Student: A glutamate on one helix of our target, a DUF2470 domain-containing protein from Cyanophyceae, meets several residues of a single nanobody loop.
The target sequence is MSEPITTTISDRICKHMNEDHSEAIVLYAKVFGNTPEAETAQMINIDPEGMNLSVQIKGETIPIRVTFDHPLKDAEDAHHTLIDMVKQARKS
The starting nanobody is QVQLQESGGGLVQAGGSLRLSCAASGNTDSIVGEGWYRQAPGKERELVAGISLLDRTKYADSVKGRFTISRDNAKNTVYLQMNSLKPEDTAVYYCAVKILGISPSGSENIYWGQGTQVTVSS

Modelled complex:
Amino acid sequence: MSEPITTTISDRICKHMNEDHSEAIVLYAKVFGNTPEAETAQMINIDPEGMNLSVQIKGETIPIRVTFDHPLKDAEDAHHTLIDMVKQARKS
Amino acid sequence: QVQLQESGGGLVQAGGSLRLSCAASGNTDSIVGEGWYRQAPGKERELVAGISLLDRTKYADSVKGRFTISRDNAKNTVYLQMNSLKPEDTAVYYCAVKILGISPSGSENIYWGQGTQVTVSS
């Protein structure tokens, strides 16, 4: 059974996404956070209902909340959901 | 998990043009970047052109202004338009894709095609 979305799991996901997939985070802000002017972004935390992003626009930092279309069951569900969101945004 | 098939290589005279194609199949949902690399005999493989998830492109200095990378997401295909070819461009050209992964190591997964030969005669 995959791990529930605890603070420790959230930190691990955010570290990975911030270090290796920062462009995906910008894409999430642009498409699912309705922030098309987003230039850079960081994933601050993730919980079963969504994720909080720190987004930079023209030197200003704003908080953006992106909600998921379902409550995340565990870390494996978070992984698949984040991939599905890239897929959706990449084809739109 | 991702299979890459290059096409479009061949023999061309200096000054000519070729268009390489790379079709991706299999589990393509997690592709977050595409690129072309090349390797000439006795040399290390080098990046030729890349295109990121946000459509940002980069090019080796030796090909800037002559080569153009593009992508068709609906066809899962990446292209390399090569103009004003020189004998120095002779190499095997490889398509590569980066895959998004939620991994404890944080490593990027890169998948490679088998390569297509480009030969530019003087």
What does the site look like?

Tutor: That glutamate, target E23, hydrogen-bonds to the binder's CDR2 loop. CDR1 reaches target I83, K87 and R90, while CDR3 lies against target H16, M17, H21 and H79. Numbering runs sequentially along each chain, without an antibody scheme. Every structure and binding effect here is computed, not measured.

Student: Binder S52 hydrogen-bonds to target E23. Should S52I be avoided?

Tutor: Yes, predicted binding drops sharply, and no reliable bound arrangement emerges. Isoleucine probably fails because it replaces a small hydrogen-bond donor with nonpolar bulk beside a charge.

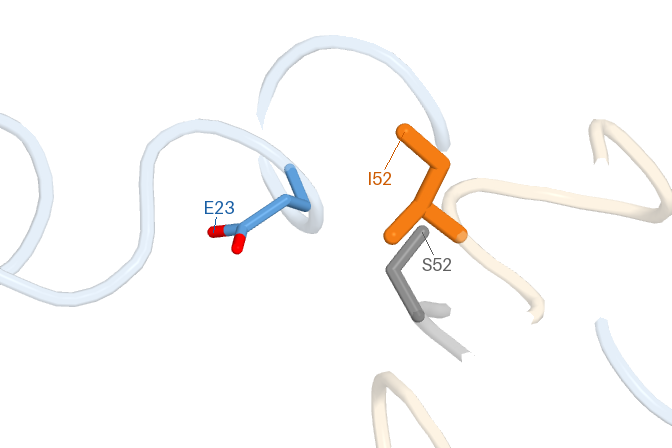
S52I beside target E23, with the old side chain gray, the new one orange and target residues blue. Throughout, dashed lines are the polar contacts of just the one model drawn; only those that persist from model to model count as bonds in the text.

Student: Binder L54 rests against target E23, V26 and L27, and its backbone bonds to E23. Characterise the outcome of L54R.

Tutor: Impaired binding is predicted. The pose is too uncertain to interpret, but a charge may suit the nonpolar V26 and L27 poorly.

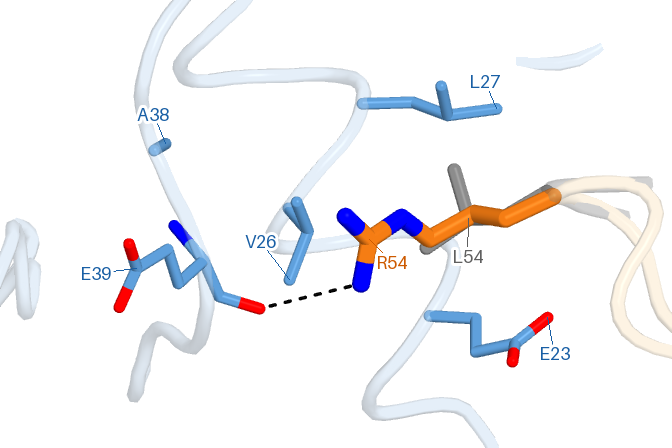
L54R with target E23, V26, L27, A38 and E39.

Student: Might L54W, replacing that same leucine, be expected to bind more poorly?

Tutor: Yes, much poorer binding is expected, again without a trustworthy pose. Hydrophobicity alone seems insufficient, and tryptophan may be too large.

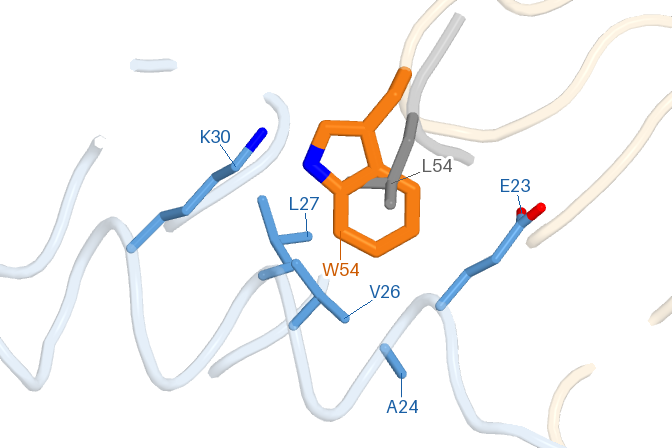
L54W with target E23, A24, V26, L27 and K30.

Student: Binder S30 sits against target I83. Does S30L bind better or worse than the parent sequence, our best so far?

Tutor: Neither; predicted binding looks about equal, so serine stays. Leucine only grazes target I83 and K87. Binder D29 switches its salt bridge from target K87 to K91, and new hydrogen bonds elsewhere bring no net gain.

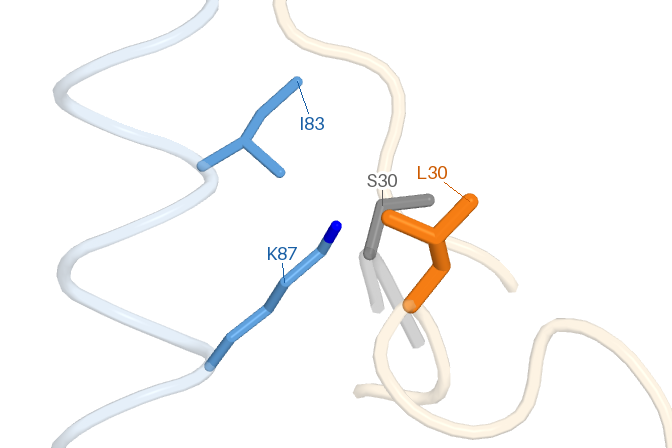
S30L with target I83 and K87.

Student: Is S30A, at that same contact, predicted to strengthen or weaken binding?

Tutor: To strengthen it, so it enters the parent sequence. Alanine keeps the contact with target I83, and the backbone of binder I31 gains a hydrogen bond to target R90. That bond also appears with S30L, so the fit of a small nonpolar group is the likelier explanation.

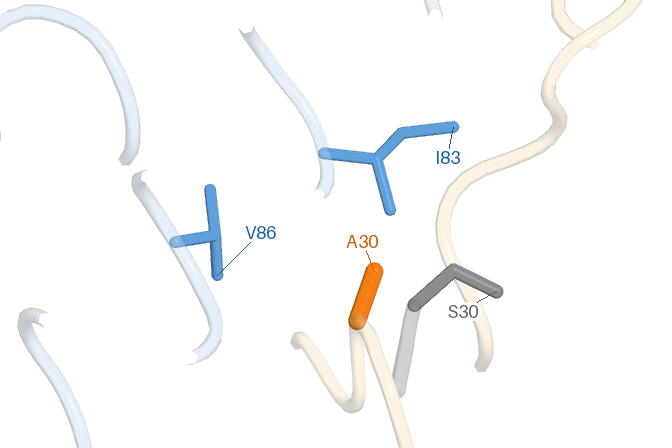
S30A with target I83 and V86.

Student: Binder G101 now just brushes target I83. Should G101K be avoided?

Tutor: No, it boosts predicted binding and is kept. The lysine's backbone bonds to target H16, and binder I102 settles against target M17 and L82, although the I31 bond and binder L54's contact with target L27 disappear. Replacing flexible glycine may steady the loop.

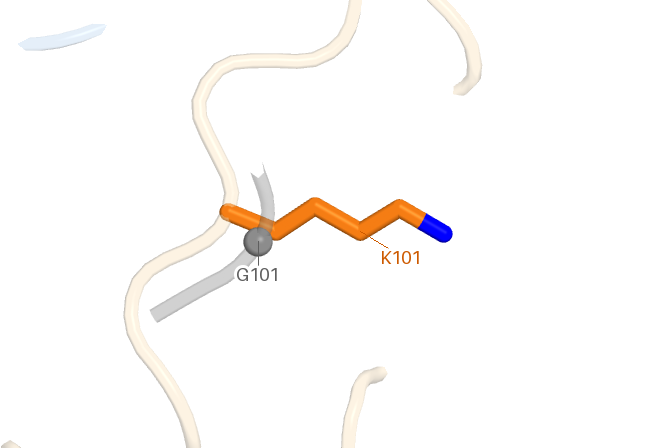
G101K, with no target residue near enough to draw.

Student: Binder A30 contacts target I83, V86 and K87, while binder L54 meets target E23 and V26. Characterise A30G+L54Y.

Tutor: Modelled binding is impaired, so neither is kept. Tyrosine still meets E23 and V26, but glycine scarcely reaches I83. Losing the methyl group may matter, though this trial cannot separate the substitutions.

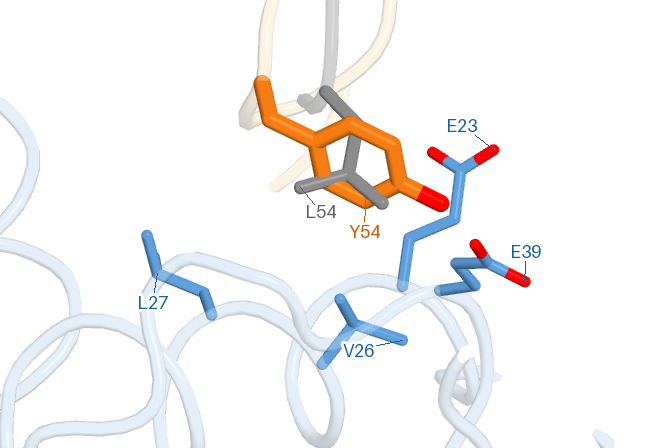
L54Y with target E23, V26, L27 and E39.

Student: Binder V32 lightly touches target H21 and V86. Might V32P bind more poorly?

Tutor: Yes, poorer binding is expected. Proline grazes target R90, and binder I31 takes over A30's contact with target V86. Its rigid ring may distort CDR1.

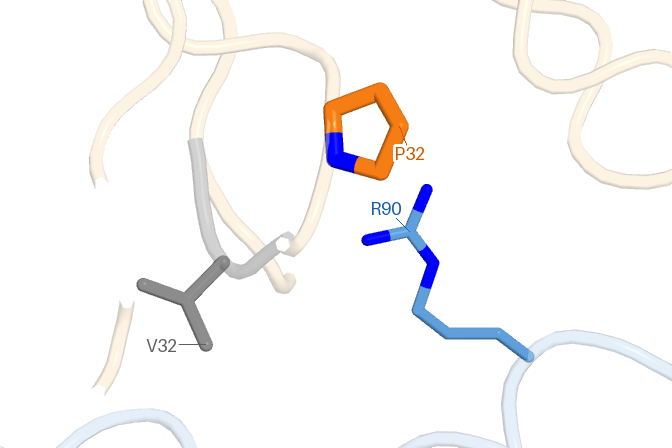
V32P with target R90, the old binder overlaid on the new pose.

Student: Binder K98 skims target D20, and binder I99 has no lasting target contact. Does K98R+I99P leave binding better or worse?

Tutor: Better, by prediction, and both join the parent sequence. Neither new residue holds a target contact, so the contacts don't explain the gain, and neither can be credited alone.

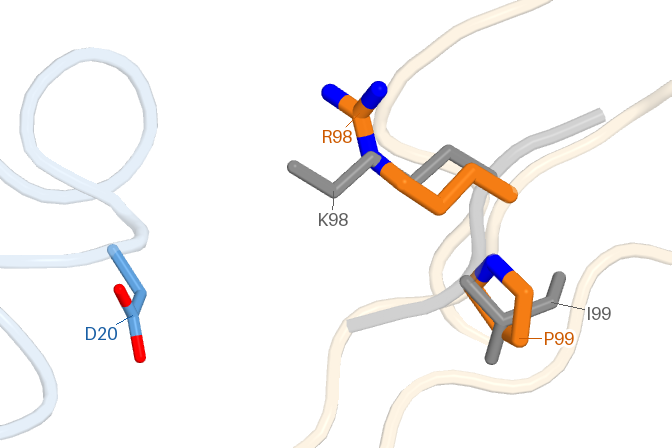
K98R+I99P with target D20.

Student: Binder L53 nestles among target E23, A24, L27 and V86, with a backbone bond to E23, and binder P104 leans on target R12. Is L53E+P104G predicted to strengthen or weaken binding?

Tutor: To weaken it greatly. Glutamate touches only E23 and A24, glycine loses its hold on the target, and the backbone bonds from binder positions 53 and 54 to E23 vanish. Placing an acid in a nonpolar patch beside another acid is a plausible cause, but P104G may contribute.

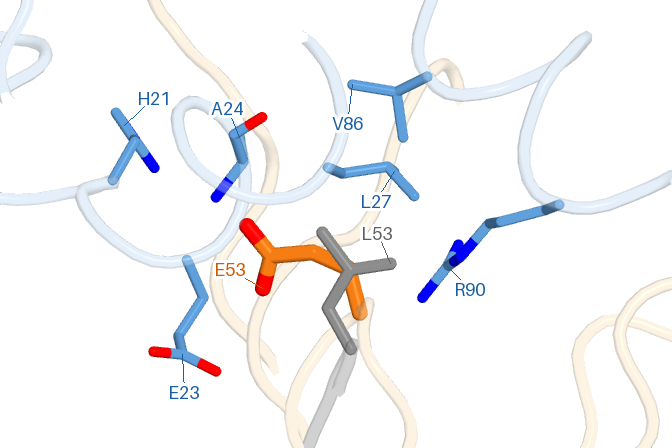
L53E with target H21, E23, A24, L27, V86 and R90.

Student: Binder D29 now makes only glancing contact with target I83 and K87. Should D29G be avoided?

Tutor: Not necessarily; it's predicted to be neutral, and the parent sequence stands. Glycine makes the same faint contacts, suggesting the aspartate adds little here.

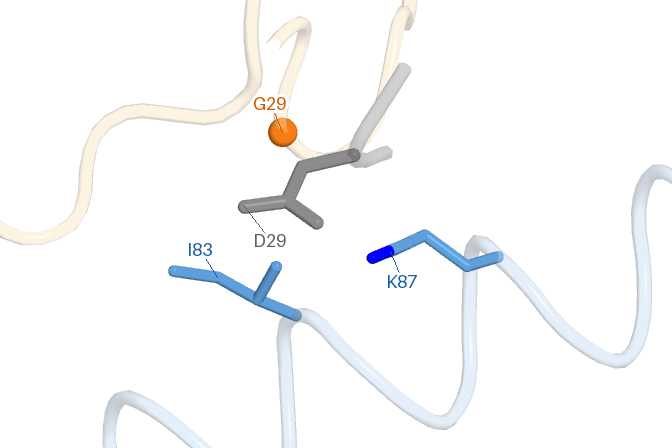
D29G with target I83 and K87.

Student: Binder L100 lies against target H21 and V86, and binder K101's backbone bonds to H21. Characterise L100I+K101L.

Tutor: Computed binding is impaired. Isoleucine contacts target M17, H21 and I83, while the new leucine's backbone bonds to target H16 and H21. These contacts don't account for the loss, and either substitution could be responsible.

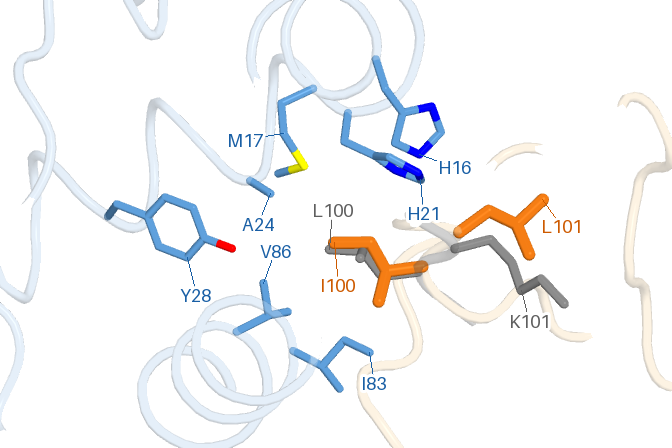
L100I+K101L with target H16, M17, H21, A24, Y28, I83 and V86.

Student: Binder T28 hardly reaches target K87. Might T28I bind more poorly?

Tutor: No; predicted binding is similar, and threonine stays. Isoleucine bonds to K87 through its backbone, which requires no particular side chain.

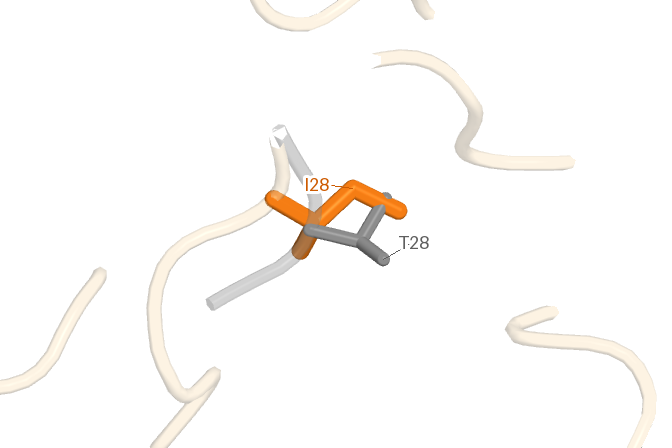
T28I, with no target residue within drawing range.

Student: Binder I102 presses on target M17, H79 and L82, with a backbone bond to H79. Does I102Q leave binding better or worse?

Tutor: Neither; modelled binding looks about equal, so isoleucine remains. Glutamine keeps only the H79 interactions. New contacts, binder K101 with target H21 and binder P104 with target H16, may compensate.

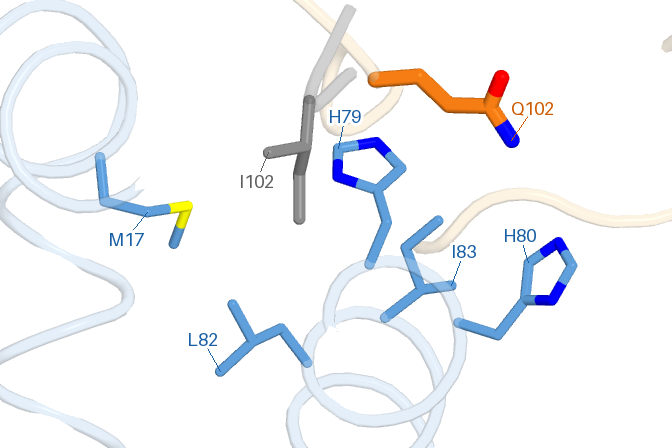
I102Q with target M17, H79, H80, L82 and I83.

Student: Binder S103 just grazes target H16 and H79. Is S103L predicted to strengthen or weaken binding?

Tutor: To strengthen it, and it is carried forward. Leucine reaches target M1, R12 and I13. Binder L100 also gains contact with target M17, and binder I102 with target I13 and A78. The larger nonpolar side chain probably extends the interface and seats CDR3 more snugly.

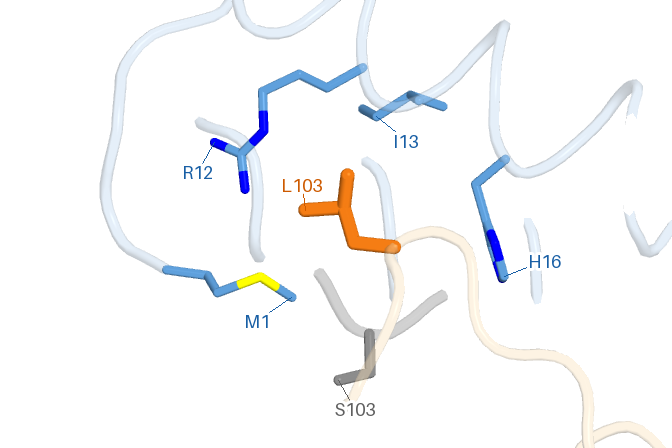
S103L with target M1, R12, I13 and H16.

Student: Binder P104 now rests on target H16. Should P104I be avoided?

Tutor: Yes, predicted binding drops. Isoleucine merely brushes target R12, binder L103 loses R12, and binder I102 loses target I13 and A78. Proline may hold its neighbours in place.

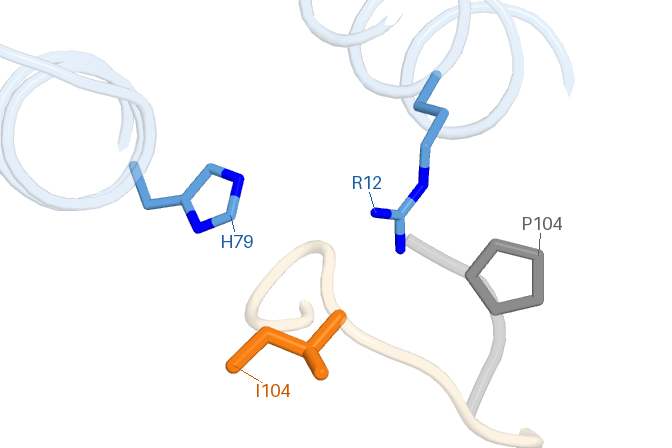
P104I with target R12 and H79, the old binder overlaid on the new pose.

Student: Which design comes out best overall?

Tutor: S30A+K98R+I99P+G101K+S103L, which is predicted to bind far better than the start, with a confidently modelled interface.
Its sequence is QVQLQESGGGLVQAGGSLRLSCAASGNTDAIVGEGWYRQAPGKERELVAGISLLDRTKYADSVKGRFTISRDNAKNTVYLQMNSLKPEDTAVYYCAVRPLKILPSGSENIYWGQGTQVTVSS

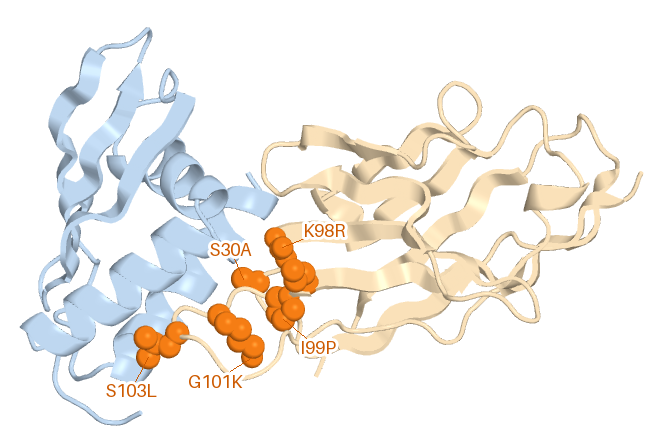
The final complex, with the target pale blue, the binder pale orange and side chains changed from the start as orange spheres.

Student: So what does this target want from a binder?

Tutor: The predictions favor hydrogen bonds to target E23 from a small polar residue, binder S52, and from the backbones of L53 and L54, whose side chains cover target A24, V26, L27 and V86. They favor alanine at binder position 30 against target I83, while binder E34 and N73 engage target R90.

In the binder's CDR3, they favor leucines at 100 and 103 covering target M17 and I13, lysine over glycine at 101, proline at 104, and R98 paired with P99. Position 102 accepts isoleucine or glutamine against target H79, and 28 and 29 tolerate the substitutions tried. The predictions argue against isoleucine at 52, charged or bulky aromatic residues at 54, proline at 32 and, less certainly because they come from paired substitutions, an acid at 53 or glycine at 30.